# Swapping side chains on a minibinder against PaaD

The target is PaaD, a bacterial ring-1,2-phenylacetyl-CoA epoxidase subunit. The site is made mostly of loops, with some helix and strand, and the binder is a 64-residue, three-helix minibinder.

Target sequence: MINEEMVWQALNEVKDPEIPVVSVVEMGLINSVEIEGNHVVVNMTPTFAGCPALHIMRDEICARLAELGAEATVNFVFDPPWTSDRIQESAREKMKTIGLAPPARHGGLIEVDMLGVVACPYCGSDNTNMESPFGTTICRAIYYCHNCKQSFEKFKAL

Starting binder: GKEELFREAERMYLEILELEEQGKPKEARKVEKEFLKFIKDNFSKEELFELKRIVIRIFIDFNQ

The predicted pose of the binder on its target:
Amino acid sequence: MINEEMVWQALNEVKDPEIPVVSVVEMGLINSVEIEGNHVVVNMTPTFAGCPALHIMRDEICARLAELGAEATVNFVFDPPWTSDRIQESAREKMKTIGLAPPARHGGLIEVDMLGVVACPYCGSDNTNMESPFGTTICRAIYYCHNCKQSFEKFKAL
Amino acid sequence: GKEELFREAERMYLEILELEEQGKPKEARKVEKEFLKFIKDNFSKEELFELKRIVIRIFIDFNQ
Repeated sequence: MINEEMVWQALNEVKDPEIPVVSVVEMGLINSVEIEGNHVVVNMTPTFAGCPALHIMRDEICARLAELGAEATVNFVFDPPWTSDRIQESAREKMKTIGLAPPARHGGLIEVDMLGVVACPYCGSDNTNMESPFGTTICRAIYYCHNCKQSFEKFKAL
Repeated sequence: GKEELFREAERMYLEILELEEQGKPKEARKVEKEFLKFIKDNFSKEELFELKRIVIRIFIDFNQ
């Protein structure tokens, strides 16, 4: 019998293809799961940034749930919108280990992330500026830290 | 002109989204790399911030 714990455990093995050290669960991308027999409905809320990984994640979710004997339906849900507060602390720490600044915590206030206050993932300084709103992927921006004199990428909430 | 550059960037971004919806993520990645090079080569920093706003709107509209 497929239960909710089994489904969430399987989902937590699905990695974000843009940030492979973290899972789709750790990123707060899974809004809800609904189980009816062997049919599982996964509602996920992607980040706004237009990252082309949405369908890769859906396909991997479906594959992992099929290993449990589930037929999965994955819906993309945009109301309520994803917010960076949904990112688990463990994911934020994993992002920093690869030089990727996580988006700010802002209590559902998207405007805080847009204000551009970004701490350097290497030294922690707030003395940084955005060099480009597009980084090595559409989901990232390029920043420069004036304290430690390093460029870094930030994962965009918007 | 500038309007043509923005129109081409928007077309490329929409193509990325369409390829993802069609289940063609490797092709979408190829277009993403082309898009990023195109905007780096053709857009000023200020224009990139404007393009960010446009991309957000297209993404929201596409996924409704």

All structures and changes in binding here come from computation, with nothing measured. Each candidate is built on the running best and compared with it. Swapped residues always belong to the binder, and the residues they contact belong to the target.

## Isoleucine 60 to lysine, asparagine 63 to tyrosine

Both sit on helix 3, where Ile60 has no steady contact and Asn63 rests on the target's Phe78. Computed binding stays about level, so the starting design remains the running best. Lys60 finds no partner and Tyr63 still meets only Phe78.

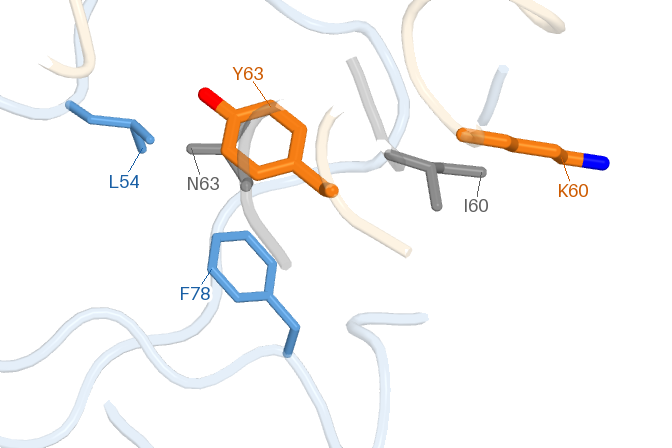
Asparagine 63 to tyrosine and isoleucine 60 to lysine by the target's Leu54 and Phe78, with old side chains gray, new ones orange and target residues blue. Only one of the repeated predictions is pictured each time, with dashes for its possible hydrogen bonds; the text follows the consensus of the predictions, so the two can differ.

## Lysine 45 to phenylalanine, valine 55 to tyrosine, phenylalanine 59 to valine

Along helix 3, Lys45 hydrogen-bonds to the target's Met130 backbone, Val55 grazes Phe134, and Phe59 lies against Phe48, Gly50, Leu54 and Phe78. The candidate ranks far worse, with no reliable binding position. Shrinking a well-packed ring is a plausible cause, though any of the swaps could contribute.

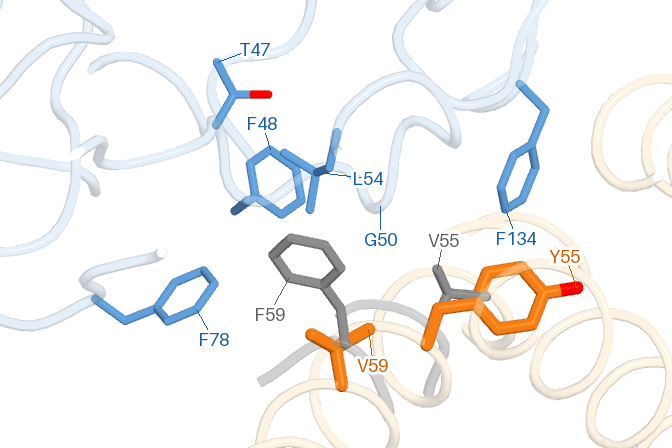
Phenylalanine 59 to valine and valine 55 to tyrosine, overlaid on the earlier pose near the target's Phe48, Leu54 and Phe134.

## Glutamate 20 to phenylalanine, proline 25 to methionine, glutamate 32 to histidine

Glu20, on helix 1, touches the target's Pro52 and bonds to the His55 backbone. On helix 2, Pro25 meets the target's Ile56, and Glu32 bonds to the Ile138 backbone. Computed binding drops sharply. The complex is too uncertain to read, but losing both glutamates' backbone bonds may matter.

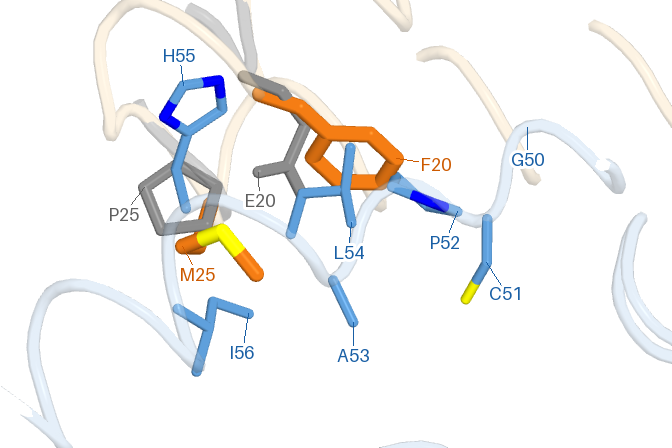
Glutamate 20 to phenylalanine and proline 25 to methionine, overlaid on the earlier pose by the target's Pro52, His55 and Ile56.

## Leucine 36 to isoleucine, leucine 48 to valine, asparagine 63 to alanine

Leu36 on helix 2 touches the target's Phe134 and Thr137, Leu48 on helix 3 covers Pro133 and Phe134, and Asn63 meets Phe78. This combination ranks far worse and has no dependable placement. The shorter side chains may leave gaps, but there are no contacts to confirm it.

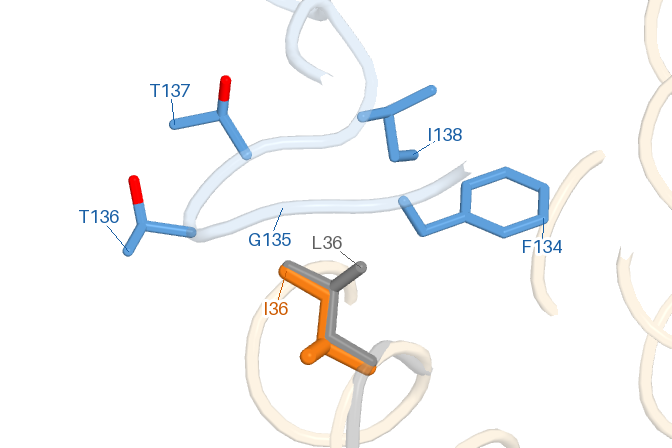
Leucine 36 to isoleucine, overlaid on the earlier pose beside the target's Phe134, Thr137 and Ile138.

## Proline 25 to tyrosine, leucine 36 to isoleucine, lysine 52 to leucine

Pro25 touches the target's Ile56, Leu36 meets Phe134 and Thr137, and Lys52 on helix 3 lies across Pro133 and Phe134. Computed binding goes up, making this the running best.

Tyr25 lies against the target's His55 and Ile56, hydrogen-bonding to their backbone and to Asp59. Ile36 shifts to Thr137 and Ile138, while Leu52 meets Phe134 and Lys156. Tyrosine's mix of ring and hydroxyl looks useful, although the credit is shared. Ile36 also appeared in the previous candidate, so it is evidently tolerable in the right company.

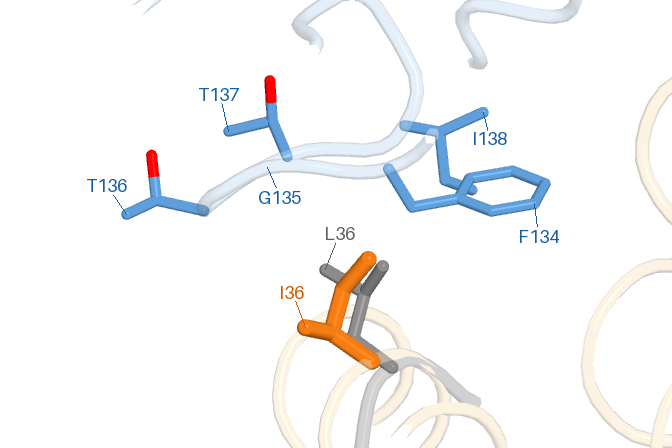
Leucine 36 to isoleucine beside the target's Phe134, Thr137 and Ile138.

## Lysine 40 to valine, leucine 48 to glutamine, isoleucine 56 to threonine

Lys40 on helix 2 brushes the target around Ser132 and Phe134, Leu48 covers Pro133 and Phe134, and the binder's Ile56 on helix 3 meets Ile110 and Leu158. The result ranks worse. Val40 is out of contact, Gln48 keeps the same partners, and Thr56 makes only glancing contact. Polar side chains probably suit these greasy patches poorly.

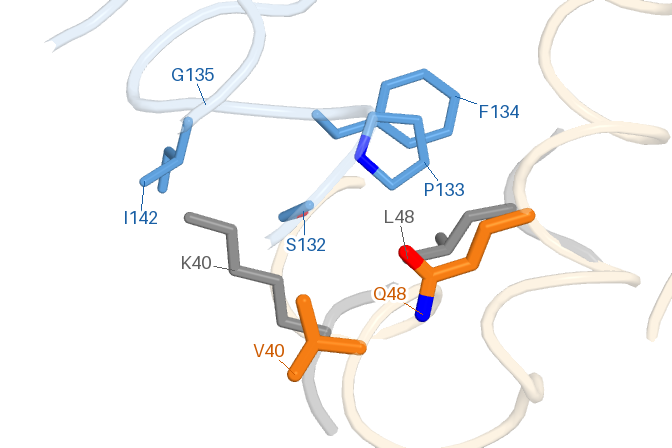
Leucine 48 to glutamine and lysine 40 to valine around the target's Ser132, Pro133 and Phe134.

## Lysine 45 to glutamate, leucine 52 to alanine

Lys45 bonds to the target's Met130 backbone, and Leu52 touches Phe134 and Lys156. Computed binding goes down. Glu45 loses contact, as might be expected when a hydrogen-bond donor becomes an acceptor. Ala52 still meets Phe134, along with Pro133, but offers less surface.

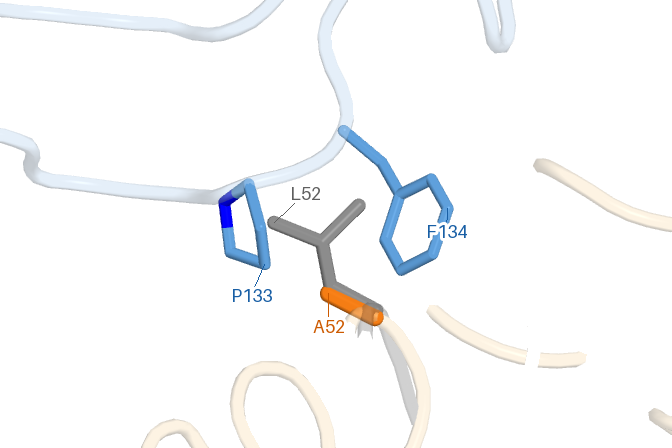
Leucine 52 to alanine by the target's Pro133 and Phe134, with the old binder overlaid on the new pose.

## Lysine 40 to histidine, asparagine 63 to tyrosine

Lys40 only skims the loop around the target's Phe134, and Asn63 touches Phe78. The pair ranks better and becomes the running best.

His40 hydrogen-bonds to the target's Ser132 and the Phe134 backbone while resting against Phe134. Tyr63 now spreads over Leu54, His55, Phe76 and Phe78, and bonds to His55. The same tyrosine reached only Phe78 in the first candidate, so its fit seems to depend on the surrounding design.

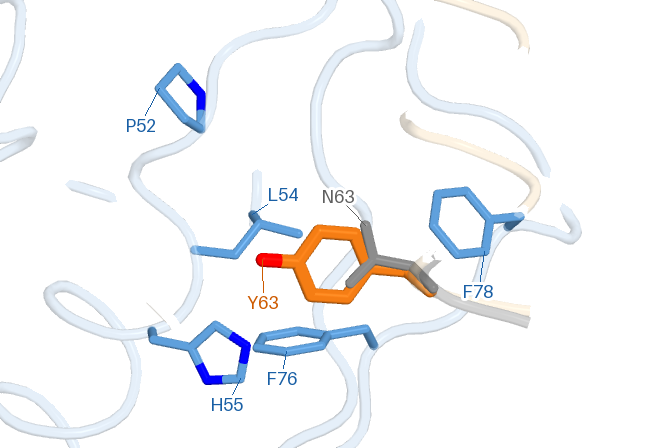
Asparagine 63 to tyrosine among the target's Leu54, His55, Phe76 and Phe78.

## Tyrosine 13 to threonine, glutamate 32 to serine

Tyr13 on helix 1 touches the target's Gly50 and Ile138 and bonds to the Gly50 backbone. Glu32 bonds to the Ile138 backbone but sits near the like-charged Glu18. Computed binding falls. Neither shorter replacement holds a contact, and other helix 1 residues slip off Pro52 and His55. The lost reach apparently outweighs any relief from repulsion.

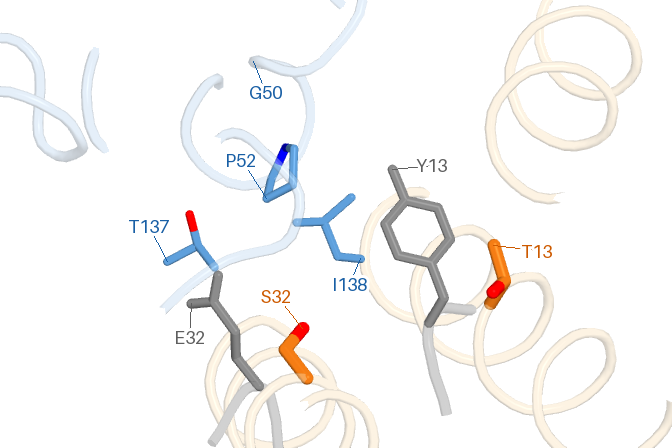
Glutamate 32 to serine and tyrosine 13 to threonine near the target's Gly50, Thr137 and Ile138.

## Phenylalanine 35 to tryptophan, lysine 45 to aspartate, tyrosine 63 to phenylalanine

Phe35 on helix 2 touches the target's Ile138, Lys45 bonds to the Met130 backbone, and Tyr63 bonds to His55 from its patch by Phe78. The candidate ranks worse. Trp35 adds contact with Phe134, but Asp45 only grazes Glu131, and Phe63 keeps its packing without the bond. As with glutamate, an acid at 45 gives up the Met130 bond, which may be part of the cost.

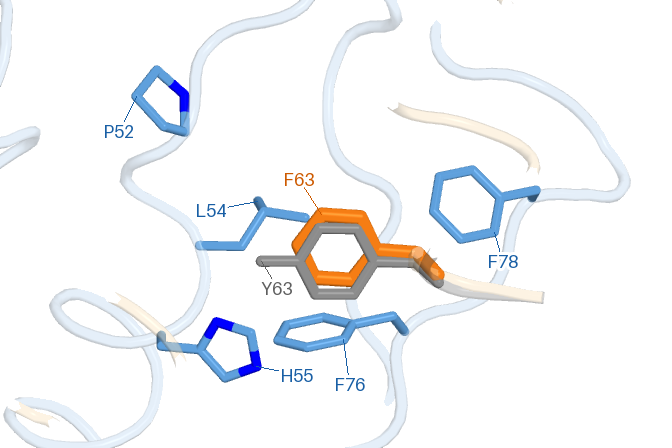
Tyrosine 63 to phenylalanine among the target's Leu54, His55, Phe76 and Phe78.

## Glutamate 20 to aspartate, phenylalanine 59 to leucine

In the running best, Glu20 touches the target's Pro52, and Phe59 meets Pro46, Gly50 and Leu54. Computed binding is essentially unchanged, and neither swap is kept. Asp20 bonds to His55 and to the Leu54 and His55 backbone, while Leu59 retains only Gly50. A polar gain may be offsetting a packing loss.

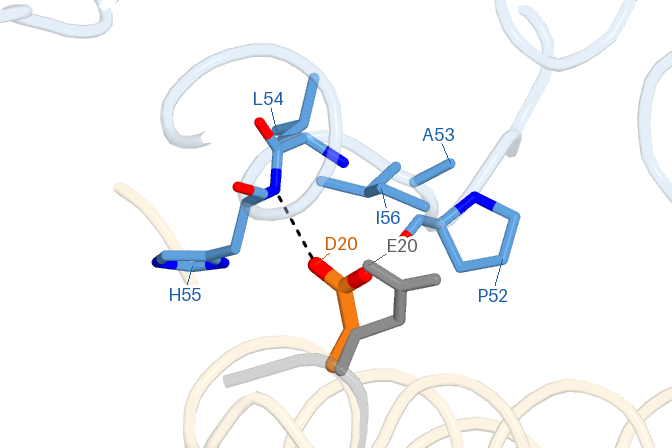
Glutamate 20 to aspartate by the target's Ala53, Leu54 and His55.

## Glutamate 21 to lysine, isoleucine 60 to lysine

Glu21 on helix 1 rests on the target's His55, and Ile60 now touches Phe48. Computed binding rises, and this is the new running best.

Both lysines keep those partners. Nearby, Glu20 gains bonds to the target's Leu54 and His55 backbone, while Tyr63 loses its His55 bond and Phe76 contact. Added positive charge may suit this acid-rich target, but the lysines' own contacts don't explain the gain.

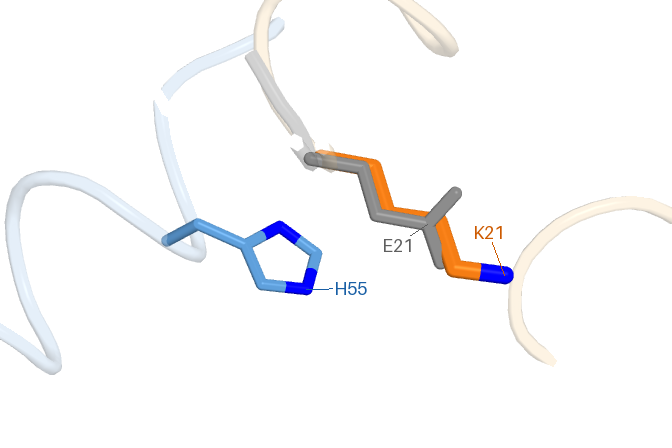
Glutamate 21 to lysine beside the target's His55.

## Glutamate 20 to phenylalanine, lysine 60 to isoleucine

Glu20 now bonds to the target's His55 side chain and the backbone from Leu54 to Ile56, and Lys60 touches Phe48. This one ranks far worse. Phe20 lies against the target's Pro52, Ala53 and Ile56 without any hydrogen bonds, and Ile60 loses contact. Since earlier running bests carried Ile60, losing the carboxylate is the likelier main cause.

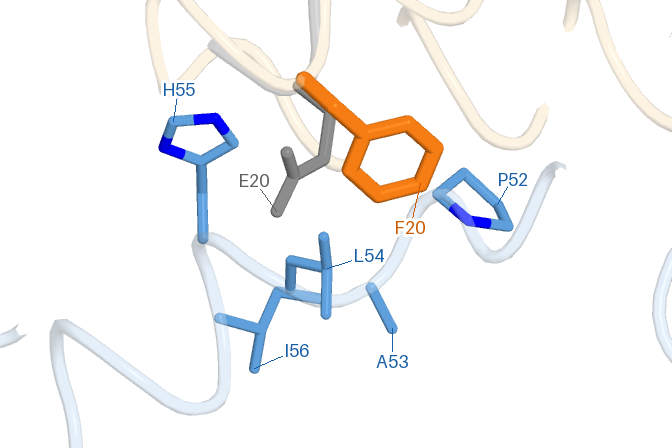
Glutamate 20 to phenylalanine against the target's stretch from Pro52 to Ile56.

## Lysine 21 to isoleucine, isoleucine 56 to leucine

Lys21 touches the target's His55, and the binder's Ile56 meets Ile110 and Leu158. Computed binding goes down. Both replacements keep their partners, and Leu56 adds Ala49, but Glu20 loses its bond to the His55 side chain. The cost may therefore be indirect.

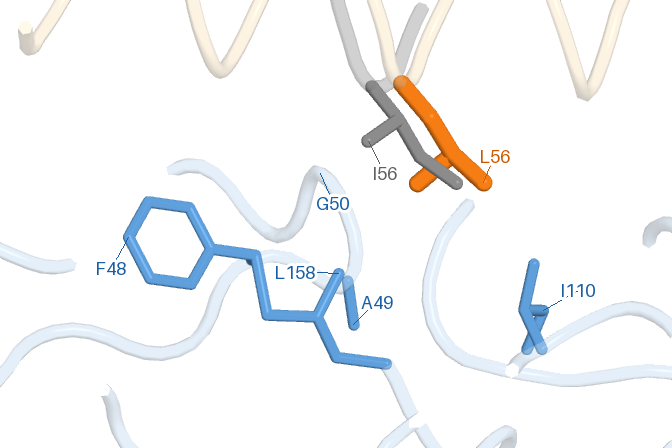
Isoleucine 56 to leucine near the target's Ala49, Ile110 and Leu158.

## Tyrosine 25 to tryptophan, valine 55 to threonine, phenylalanine 59 to glycine

Tyr25 bonds to the target's Asp59 and the His55 and Ile56 backbone, Val55 is barely in contact, and Phe59 covers Phe48, Gly50 and Leu54. Computed binding falls steeply. Trp25 packs broadly without hydrogen bonds, Thr55 stays marginal, and Gly59 touches nothing. Glycine probably leaves a hole and may loosen the helix.

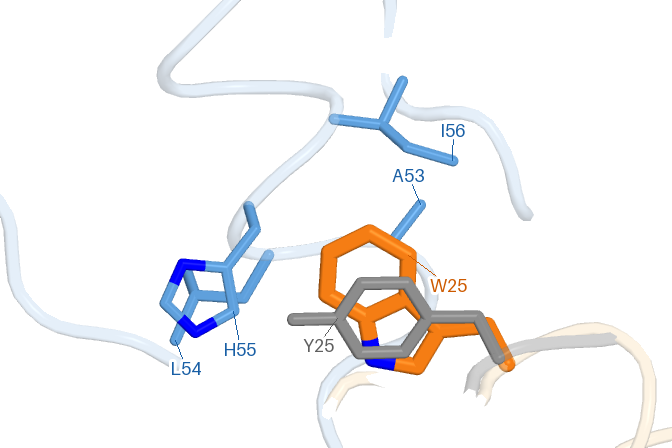
Tyrosine 25 to tryptophan by the target's Ala53 to Ile56, with the old binder overlaid on the new pose.

## Tyrosine 25 to arginine, leucine 51 to threonine, lysine 60 to alanine

Tyr25 bonds around the target's His55, Ile56 and Asp59, Leu51 on helix 3 touches Phe134, and Lys60 meets Phe48. The candidate ranks worse. Arg25 touches only the target's Ile56, forming no salt bridge with Asp59. Thr51 stays on Phe134 and Ala60 loses contact. Tyrosine's missing bonds likely contribute.

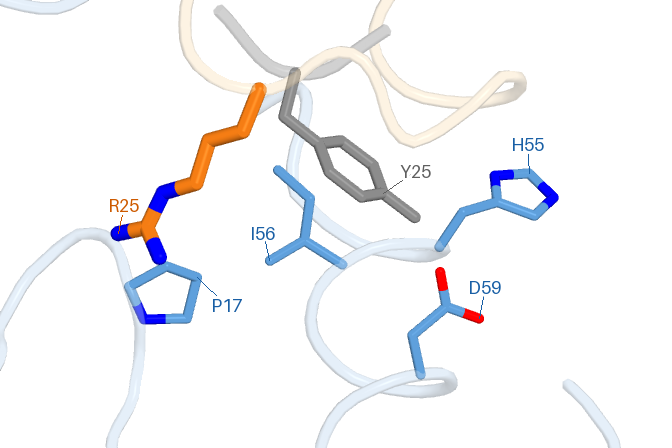
Tyrosine 25 to arginine near the target's His55, Ile56 and Asp59.

## Isoleucine 36 to leucine, histidine 40 to phenylalanine

Ile36 touches the target's Phe134, Thr137 and Ile138, while His40 bonds to Ser132 and the Phe134 backbone. Computed binding declines. Leu36 gives up Ile138, and Phe40 meets Phe134 without either bond, suggesting that a ring alone falls short here.

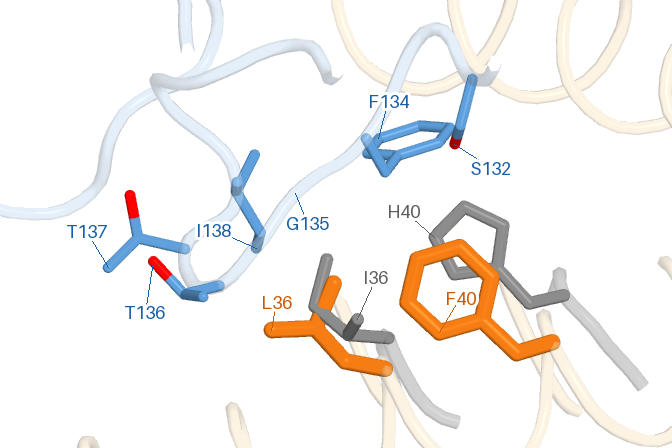
Isoleucine 36 to leucine and histidine 40 to phenylalanine along the target's Ser132 to Ile138.

## What this target wants from a binder

The overall best is the candidate that added Lys21 and Lys60, carrying forward Tyr25, Ile36, Leu52, His40 and Tyr63. It ranks far better than the start, with a confidently predicted interface.

Final binder: GKEELFREAERMYLEILELEKQGKYKEARKVEKEFIKFIHDNFSKEELFELLRIVIRIFKDFYQ

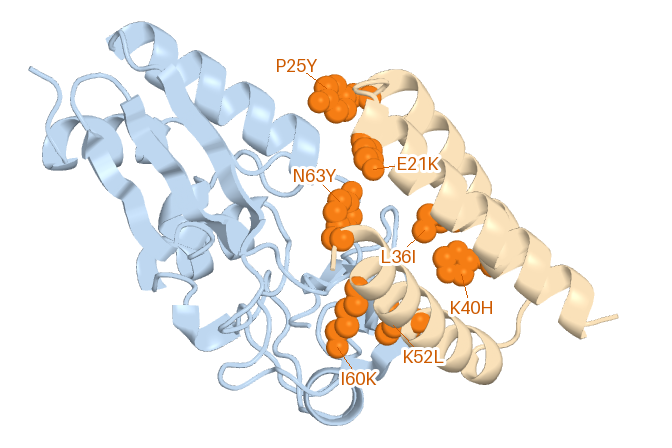
The final complex, with the target pale blue, the binder pale orange and side chains that differ from the start as orange spheres.

Swaps always came in groups, so individual roles are inferred. The predictions favor side chains that hydrogen-bond to the target's exposed backbone: an acid at binder position 20 and tyrosine at 25 around His55, Tyr13 at Gly50, Glu32 at Ile138, His40 at Phe134 and Lys45 at Met130.

They also favor hydrophobic cover. The binder's Ile36, Leu48, Leu51 and Leu52 surround the target's Phe134, its Ile56 meets Ile110 and Leu158, its Phe59 lies over Phe48 and Leu54, and its Tyr63 rests on Phe78. Lysines at 21 and 60 help as a pair in this background.

The predictions argue against phenylalanine at binder positions 20 or 40, acids at 45, very small residues at 59, and shorter or polar replacements in the hydrophobic patches.